Engineer: The target is an aspartyl protease family protein from an unclassified Colwellia.

Target sequence: MFKLRFLWLGFLCFFSPLSFSGVTEWIDFKLVDGHVKIPVVVSGIDGYAILDTGAQINSINSAFMQKNGLEFSTGTKIKVQGVYDTETRKTYNNVPVNLLGADFSLDNVVESFIGHHSNQLLLGAGFFNNFVVQLDYPKKKIRLITRDAIDMQKLANVKMKFDKYSRQPIVNVRLNNEKSVWLVLDTGNSGGLMLKRSTAEHFDWLSKFEIKSGISNGINAAGIHQVFRLPVIKIGPYELENVLTSVPGKNQSANLSSQGSQLGSRIKGKSIKGLLGYDVLKHFIVTLDYKGGHMHIVAP

Starting binder sequence: EFDLEKIFKKSLNISPDADDDDENDEFLRRLRRRLRELGGDPNKTVDLPVYISPTDFYPDPPELSADSEIGGSRLKPGR

Computed backbone of the complex, before any changes:
């Protein structure tokens, strides 16, 4: 598909099949329940890959495999920490993929349940790592830019870091004009802000605001949350009002970052207070230098 | 030059033998080392947990998501 678009557009300007101009064409993505999905072909079957800045590795959907009777050679098992619970999962090797016109195979792909069988893959840090990725949420378009084709140090307008130990992108956000915190930038989170309960308790938000309930389905299990609207946040040069915000219910355990998954007993990097998801990102064209730790946002 | 097939083979894969487009990615270095030490054995488990974040959020009551299943926030007008 991506190959055919280049050939169609460049009839008189033949490019090598191994060369690109440093910026791809804009590609449509599907926005489904706050998730960003792009077309993919796995084992010759058309479907979608979910793009998840909050995932450290790639997954294949068990529902997709079951629906199509697919089997792959197995690798070493991996413990998967979801937002709720940790489970040991199989991995697979030699999974044949066509993504954006490129043919390759994936190894050490974790088996997880990722919803409907048309979701074939969840692509994490490896997808984002070698490009500046531009997500136009309003128009539902994505493109990839080589890191040498854009000066993200000059363009960045959101305080962001990439933690080399946890491999998580974190952004600094001012909450309710009271405190700035670090949150995981999470295109895979369909809510808004999902915060540690202690953060909301510190500011008495659970007594100040009207509190509702919500259920969140993670990769391993579901969790019950208390839900409220945070009056204002600041991210980069923008303020958002009425932000969908939740904390785990009083008896609900949740992993709102990967900080506890590092080898050894000590957590390195910034103290992370939760996840930042779709309700925040949906307003923006997001330009993300994942590995370089730079982010730019603009509201069209 | 910009080669999607080469980049995806290299960056999307977690291979025990891959170097080092990721020279400062300590997590990926640790994961690859554990995979090498375990020799790809399907009966063994890497002792380094990996984080996979996706969630589907369903607030109750439904009016919290009146303009979408997720929605609720507004961009402040006039800057």
């Amino acid at each position: 598909m991506f190959k055919l678009r280049f050939l169609w557009l460049g009839f008189l300007c033949f490019f090598s099949p191994l060369s690109f101009s440093g910026v791809t064409e804009w590609i449509d993505f599907k926005l489904v329940d706050g998730h960003v999905k792009i077309p993919v072909v796995v084992s010759g079957i058309d479907g979608y890959a979910i793009l998840d800045t909050g995932a450290q590795i790639n997954s294949i959907n068990s529902a997709f495999m079951q629906k199509n009777g697919l089997e792959f050679s197995t690798g070493t098992k991996i413990k998967v920490q979801g937002v709720y619970d940790t489970e040991t999962r199989k991995t697979y090797n030699n999974v044949p993929v066509n993504l954006l016109g490129a043919d390759f195979s994936l190894d050490n792909v974790v088996e997880s349940f990722i919803g409907h069988h048309s979701n074939q893959l969840l692509l994490g840090a490896g997808f984002f790592n070698n490009f500046v990725v531009q997500l136009d949420y309003p128009k539902k378009k994505i493109r990839l830019i080589t890191r040498d084709a854009i000066d993200m140090q000059k363009l960045a307008n959101v305080k962001m870091k990439f933690d080399k130990y946890s491999r998580q992108p974190i952004v600094n956000v001012r909450l309710n004009n009271e405190k700035s915190v670090w949150l995981v930038l999470d295109t895979g989170n369909s809510g808004g802000l999902m915060l540690k309960r202690s953060t909301a308790e510190h500011f008495d938000w659970l007594s100040k605001f009207e509190i509702k309930s919500g259920i969140s389905n993670g990769i391993n299990a579901a969790g019950i949350h208390q839900v409220f609207r945070l009056p204002v946040i600041k991210i980069g040069p923008y303020e958002l009002e009425n932000v969908l915000t939740s904390v785990p219910g009083k008896n609900q355990s949740a992993n709102l970052s990967s900080q506890g998954s590092q080898l050894g007993s000590r957590i390195k990097g910034k103290s992370i207070k939760g996840l930042l998801g779709y309700d925040v990102l949906k307003h923006f064209i997001v330009t993300l230098d994942y590995k370089g730790g730079h982010m730019h946002i603009v509201a069209p | 030059e910009f080669d999607l097939e080469k980049i995806f083979k290299k960056s999307l894969n977690i291979s025990p033998d891959a170097d080092d487009d990721d020279e400062n990615d300590e997590f990926l270095r640790r994961l690859r080392r554990r995979l090498r030490e375990l020799g790809g054995d399907p009966n063994k488990t890497v002792d380094l947990p990996v984080y996979i974040s996706p969630t589907d959020f369903y607030p109750d009551p439904p009016e919290l998501s009146a303009d979408s299943e997720i929605g609720g926030s507004r961009l402040k007008p006039g800057r």

Analyst: All structures and outcomes here are model predictions, so experiments might show something different.

Engineer: The first mutant is L12->K/D41->F/F57->T. Binder L12 rests against target F104 and F127, D41's backbone hydrogen-bonds to target T76, and F57 lies against target V227 and L244. Is it expected to keep, gain or lose binding?

Analyst: It is predicted to lose heavily, with no reliable placement on the target. Putting charged or polar groups on two greasy patches is a plausible cause, though the swaps can't be separated.

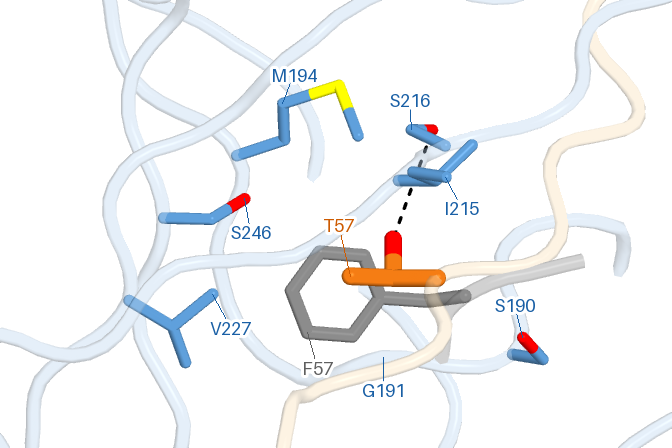
F57->T near target S190, V227 and S246, with the old side chain gray, the new one orange and target residues blue. These views use one predicted model apiece and draw its polar contacts as dashes; the discussion ignores those that don't recur across predictions.

Engineer: Claim: P54->F/L64->M is predicted to bind better than the best design so far. Binder P54 touches target L122 and I219, and L64 touches target V227. Agree or disagree?

Analyst: Agree, it is predicted to bind better, and both swaps carry forward. F54 adds contact with target H35 and I50, while M64 lies along target K212, F228 and R229. The ring and the flexible methionine may each cover more nonpolar surface.

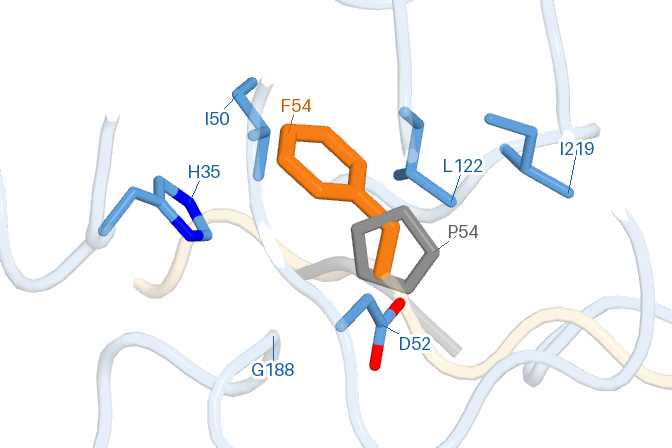
P54->F among target H35, I50, L122 and I219.

Engineer: Would L12->F/S53->V/F57->T tighten or loosen the modelled grip? Binder L12 and F57 sit on their nonpolar patches, and S53 hydrogen-bonds to target D52 and D186.

Analyst: Loosen it greatly, in the prediction. F12 still meets target F104 and F127, but V53 has no hydroxyl for the aspartates, and T57 keeps only a backbone bond to target S190. Either loss could explain the drop.

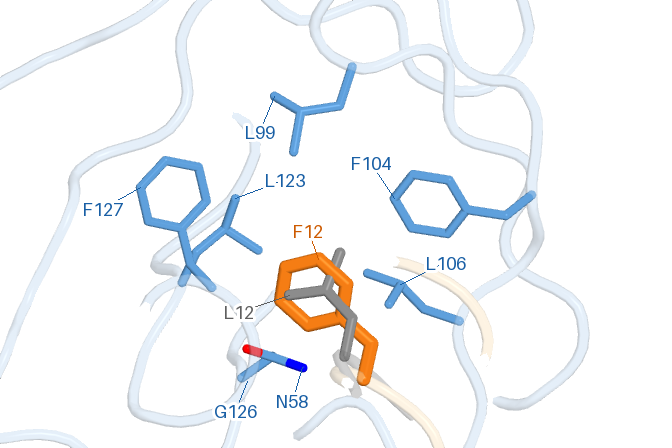
L12->F beside target F104, L106 and F127.

Engineer: What is expected of N13->T/L38->A? Binder N13 hydrogen-bonds to the backbone of target S105 and D107, and L38 touches target T76.

Analyst: Predicted binding stays level, so neither is kept. Threonine makes the same bonds and alanine still reaches target T76, suggesting leucine's bulk is dispensable.

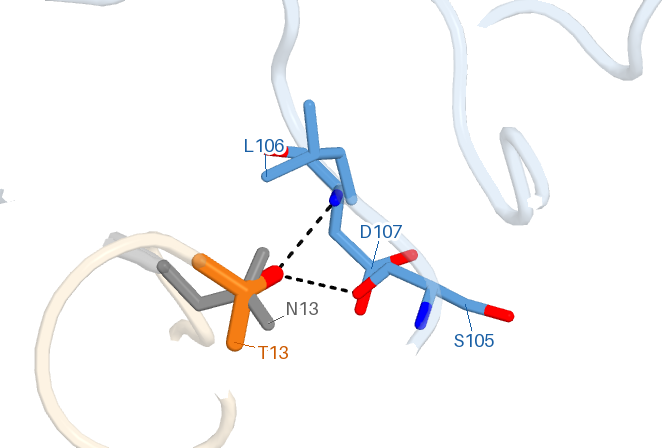
N13->T beside target S105, L106 and D107.

Engineer: Claim: N13->T/N24->D is predicted to be the better binder. Binder N13 has those same bonds, and N24 has no lasting target contact.

Analyst: Disagree; it is predicted to be about equal and isn't adopted. T13 again preserves the bonds, and D24 only grazes target K291, probably too little to matter.

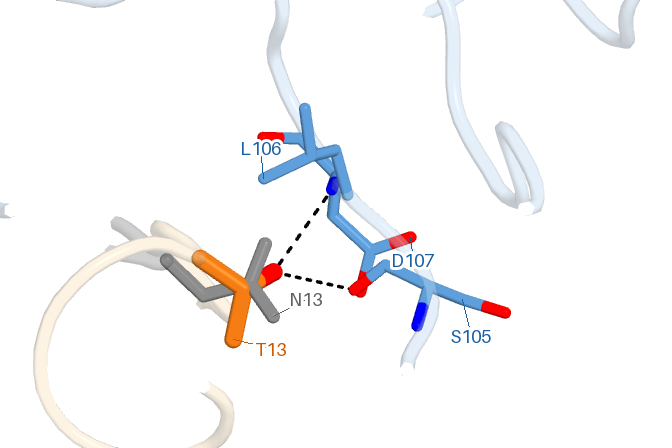
N13->T with target S105, L106 and D107.

Engineer: Would I14->S/T55->A tighten or loosen the predicted grip? Binder I14 touches target I57 and bonds through its backbone to target N108. T55 touches target V83 and makes backbone bonds to target H35, G188 and S190.

Analyst: The prediction is a far looser grip, with the binder displaced. S14 loses its hold, and A55 lets go of target H35 and V83. These branched side chains may brace their loops.

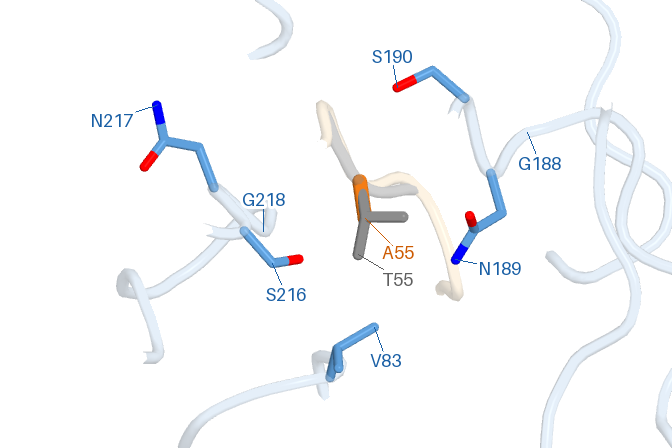
T55->A near target V83, G188 and S190.

Engineer: Is D41->Y/D56->H expected to keep, gain or lose binding? Binder D41's backbone bonds to target T76, and D56 hydrogen-bonds to target H35.

Analyst: A large loss is predicted, and the binder shifts. Y41 gives up target T76, while H56 touches target D33 and H35 without the hydrogen bond. Both bulky replacements of D41 appear in much poorer mutants, though never alone.

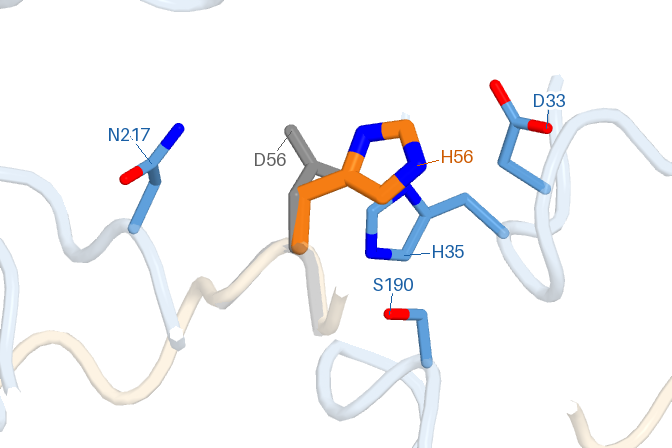
D56->H beside target D33, H35 and N217.

Engineer: Claim: K6->E/P61->D/M64->L improves predicted binding. Binder K6 has no stable contact, P61 touches target K212, and M64 lies along target K212, F228 and R229.

Analyst: Disagree; predicted binding is about equal, so we stay put. E6 remains free, D61 forms a salt bridge with target K212, and L64 trades target F228 for V227. The changes may be small or may cancel.

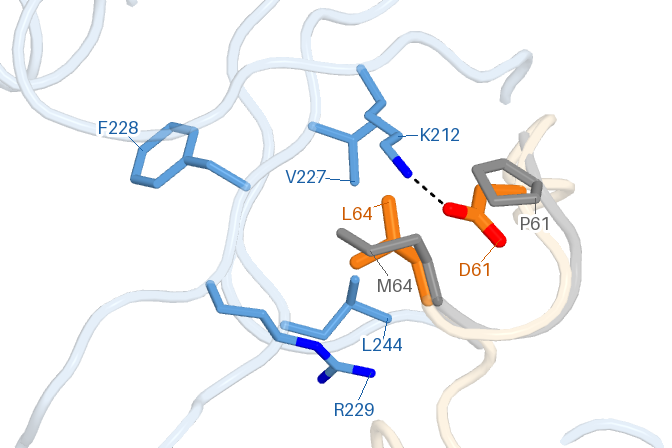
M64->L and P61->D near target K212, V227, F228 and R229.

Engineer: Would F27->Y/S65->N/R79->N tighten or loosen the modelled hold? Binder F27 leans on target R167, S65 skims target R229 and L244, and R79 has no settled partner.

Analyst: Neither, likely, so they are dropped. Y27 and N65 behave like their predecessors. N79 reaches target Y238 and the backbone of E239, but a contact at the binder's mobile end may be worth little.

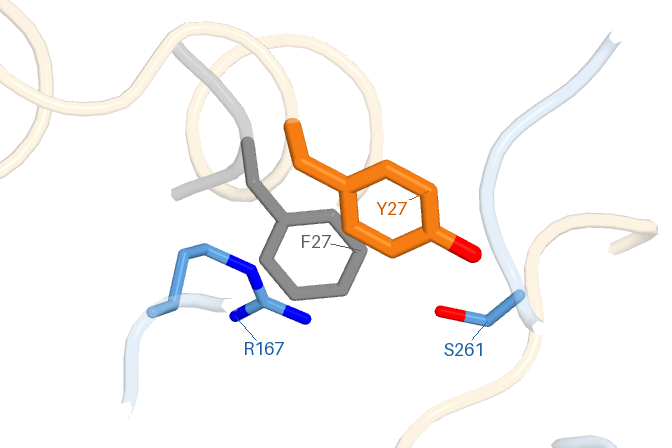
F27->Y near target R167 and S261.

Engineer: What is expected of I14->V/D25->K/M64->W? Binder I14 touches target I57, D25 touches target R167, and M64 lies by target F228.

Analyst: It is predicted to lose binding. W64 extends to target E210, but the shorter V14 misses target I57, and K25 leaves target R167 and approaches target K291. Repulsion between those lysines may contribute.

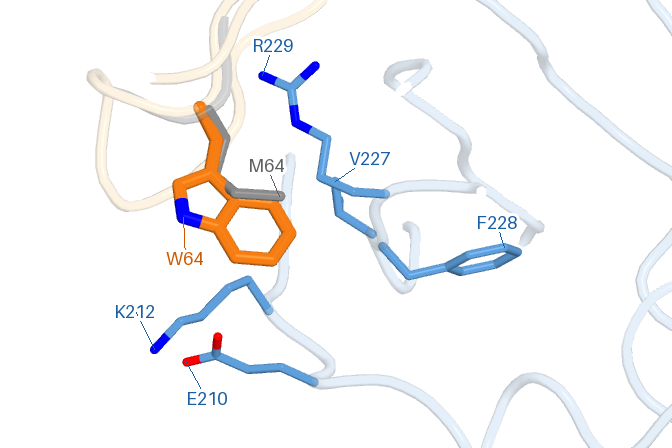
M64->W among target E210, K212, F228 and R229.

Engineer: Claim: E1->S/K44->A/Y51->L is predicted to bind better. Binder E1 is free, K44 pairs backbones with target K77, and Y51 lies against target Q56, Q81, S257 and S258 while bonding to target N255's backbone.

Analyst: Disagree; it is predicted to bind far worse. S1 stays free and A44 loses the pairing. L51 keeps target Q56 and Q81 but abandons the N255 loop, perhaps because it lacks tyrosine's reach and hydroxyl.

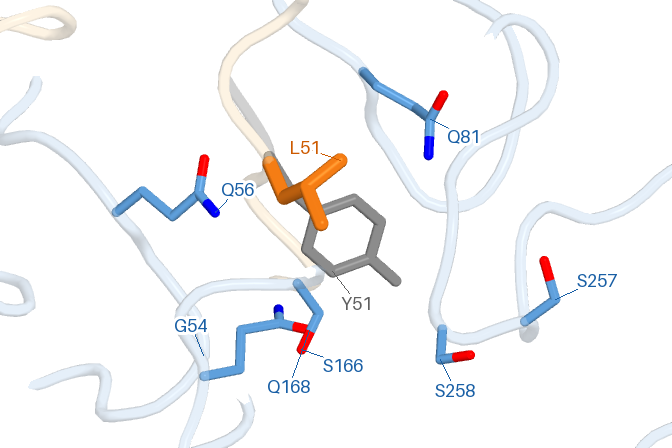
Y51->L near target Q56, Q81, S257 and S258.

Engineer: Would K44->Q/D67->Y tighten or loosen the computed grip? Binder K44 has that backbone pairing, and D67 hydrogen-bonds to target Y278.

Analyst: Likely no change, and they aren't kept. Q44 preserves the pairing, so lysine's charge seems unnecessary. Y67 exchanges the hydrogen bond for contact with target D33 and Y278, apparently an even trade.

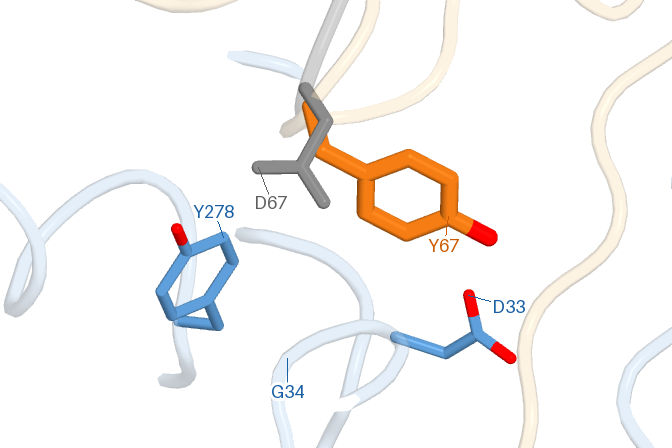
D67->Y beside target D33 and Y278.

Engineer: Is N24->D/L38->A/P61->D expected to keep, gain or lose binding? Binder N24 is unengaged, L38 touches target T76, and P61 touches target K212.

Analyst: It is predicted to gain, and becomes the best design so far. D24 brushes target K164 and K291, A38 retains target T76, and D61 forms a salt bridge with target K212. Acids near lysines may help, but each swap appeared earlier in a neutral mutant, so none earns the credit alone.

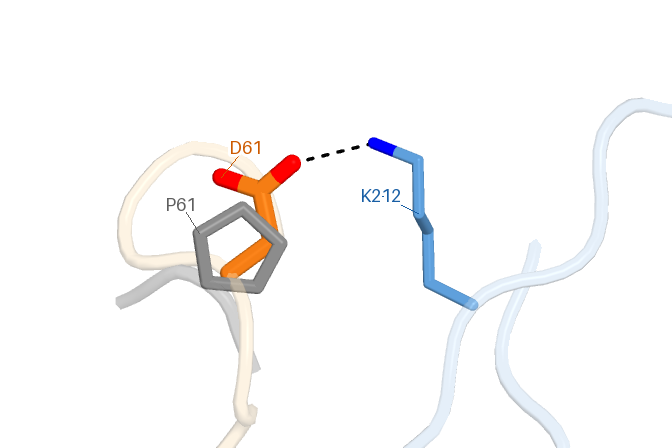
P61->D next to target K212.

Engineer: Claim: I7->Y/Y58->W is predicted to be better still. Binder I7 touches target F131, and Y58 touches target N217 while pairing backbones with target I215.

Analyst: Disagree; it is modelled as about equal and isn't adopted. Y7 adds a bond to target N130's backbone, while W58 keeps the pairing but loses target N217. Gain and loss may balance.

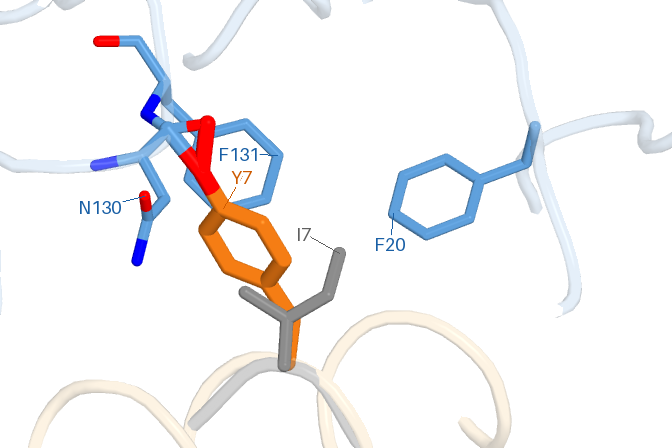
I7->Y near target N130 and F131.

Engineer: Would E23->S/V50->I/K76->R tighten or loosen the predicted grip? Binder E23 grazes target K164, V50 sits against target I57, I78 and V80, and K76 forms a salt bridge with target E239.

Analyst: Neither, likely. S23 remains marginal, the new isoleucine keeps its strand pairing but loses target V80, and R76 also bridges to target E241. The chemistry is probably too similar to matter, so these are left out.

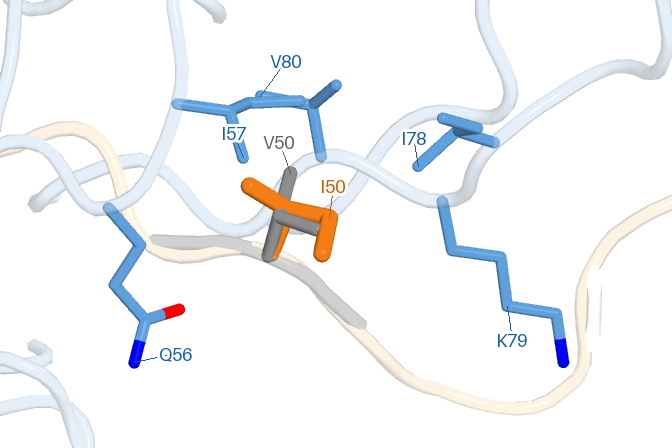
V50->I beside target I57, I78 and V80.

Engineer: Which design comes out best overall?

Analyst: The one carrying N24->D/L38->A/P54->F/P61->D/L64->M, which has a confidently modelled interface and is predicted to bind better than the start.

Final binder sequence: EFDLEKIFKKSLNISPDADDDDEDDEFLRRLRRRLREAGGDPNKTVDLPVYISFTDFYPDDPEMSADSEIGGSRLKPGR

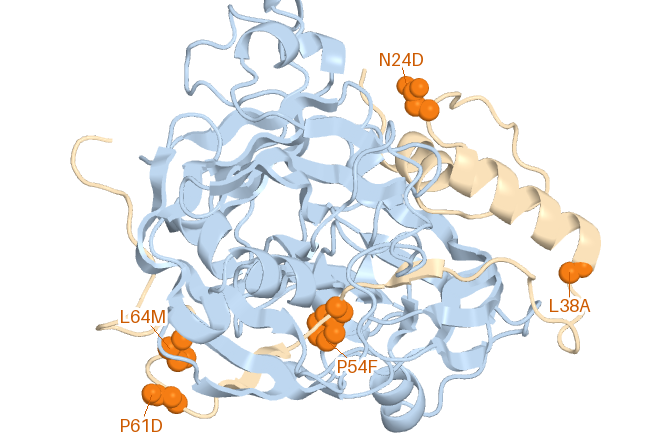
The final complex, with the target pale blue, the binder pale orange and side chains that differ from the start as orange spheres.

Engineer: What does this target want from a binder?

Analyst: The predictions favor keeping binder residues 50 to 58 closely fitted, with strands paired to target K79, Q81, I215 and N217. That stretch favors a branched nonpolar residue at 50, tyrosine at 51, serine at 53 for target D52 and D186, threonine at 55, aspartate at 56 for target H35, and phenylalanine at 54 and 57.

Elsewhere they favor nonpolar binder residues at 8 and 12 against target F104 and F127, isoleucine at 14 and a sizeable nonpolar chain at 64. Acids suit binder positions 24, 25 and 61, near target lysines and R167, and a base suits 76, opposite target E239.

They disfavor shrinking binder residues 14, 51, 55 or 57, removing the hydroxyl at 53, placing aromatics at 41, and putting lysine at 12 or 25. Every mutant combined swaps, so these individual preferences remain inferences.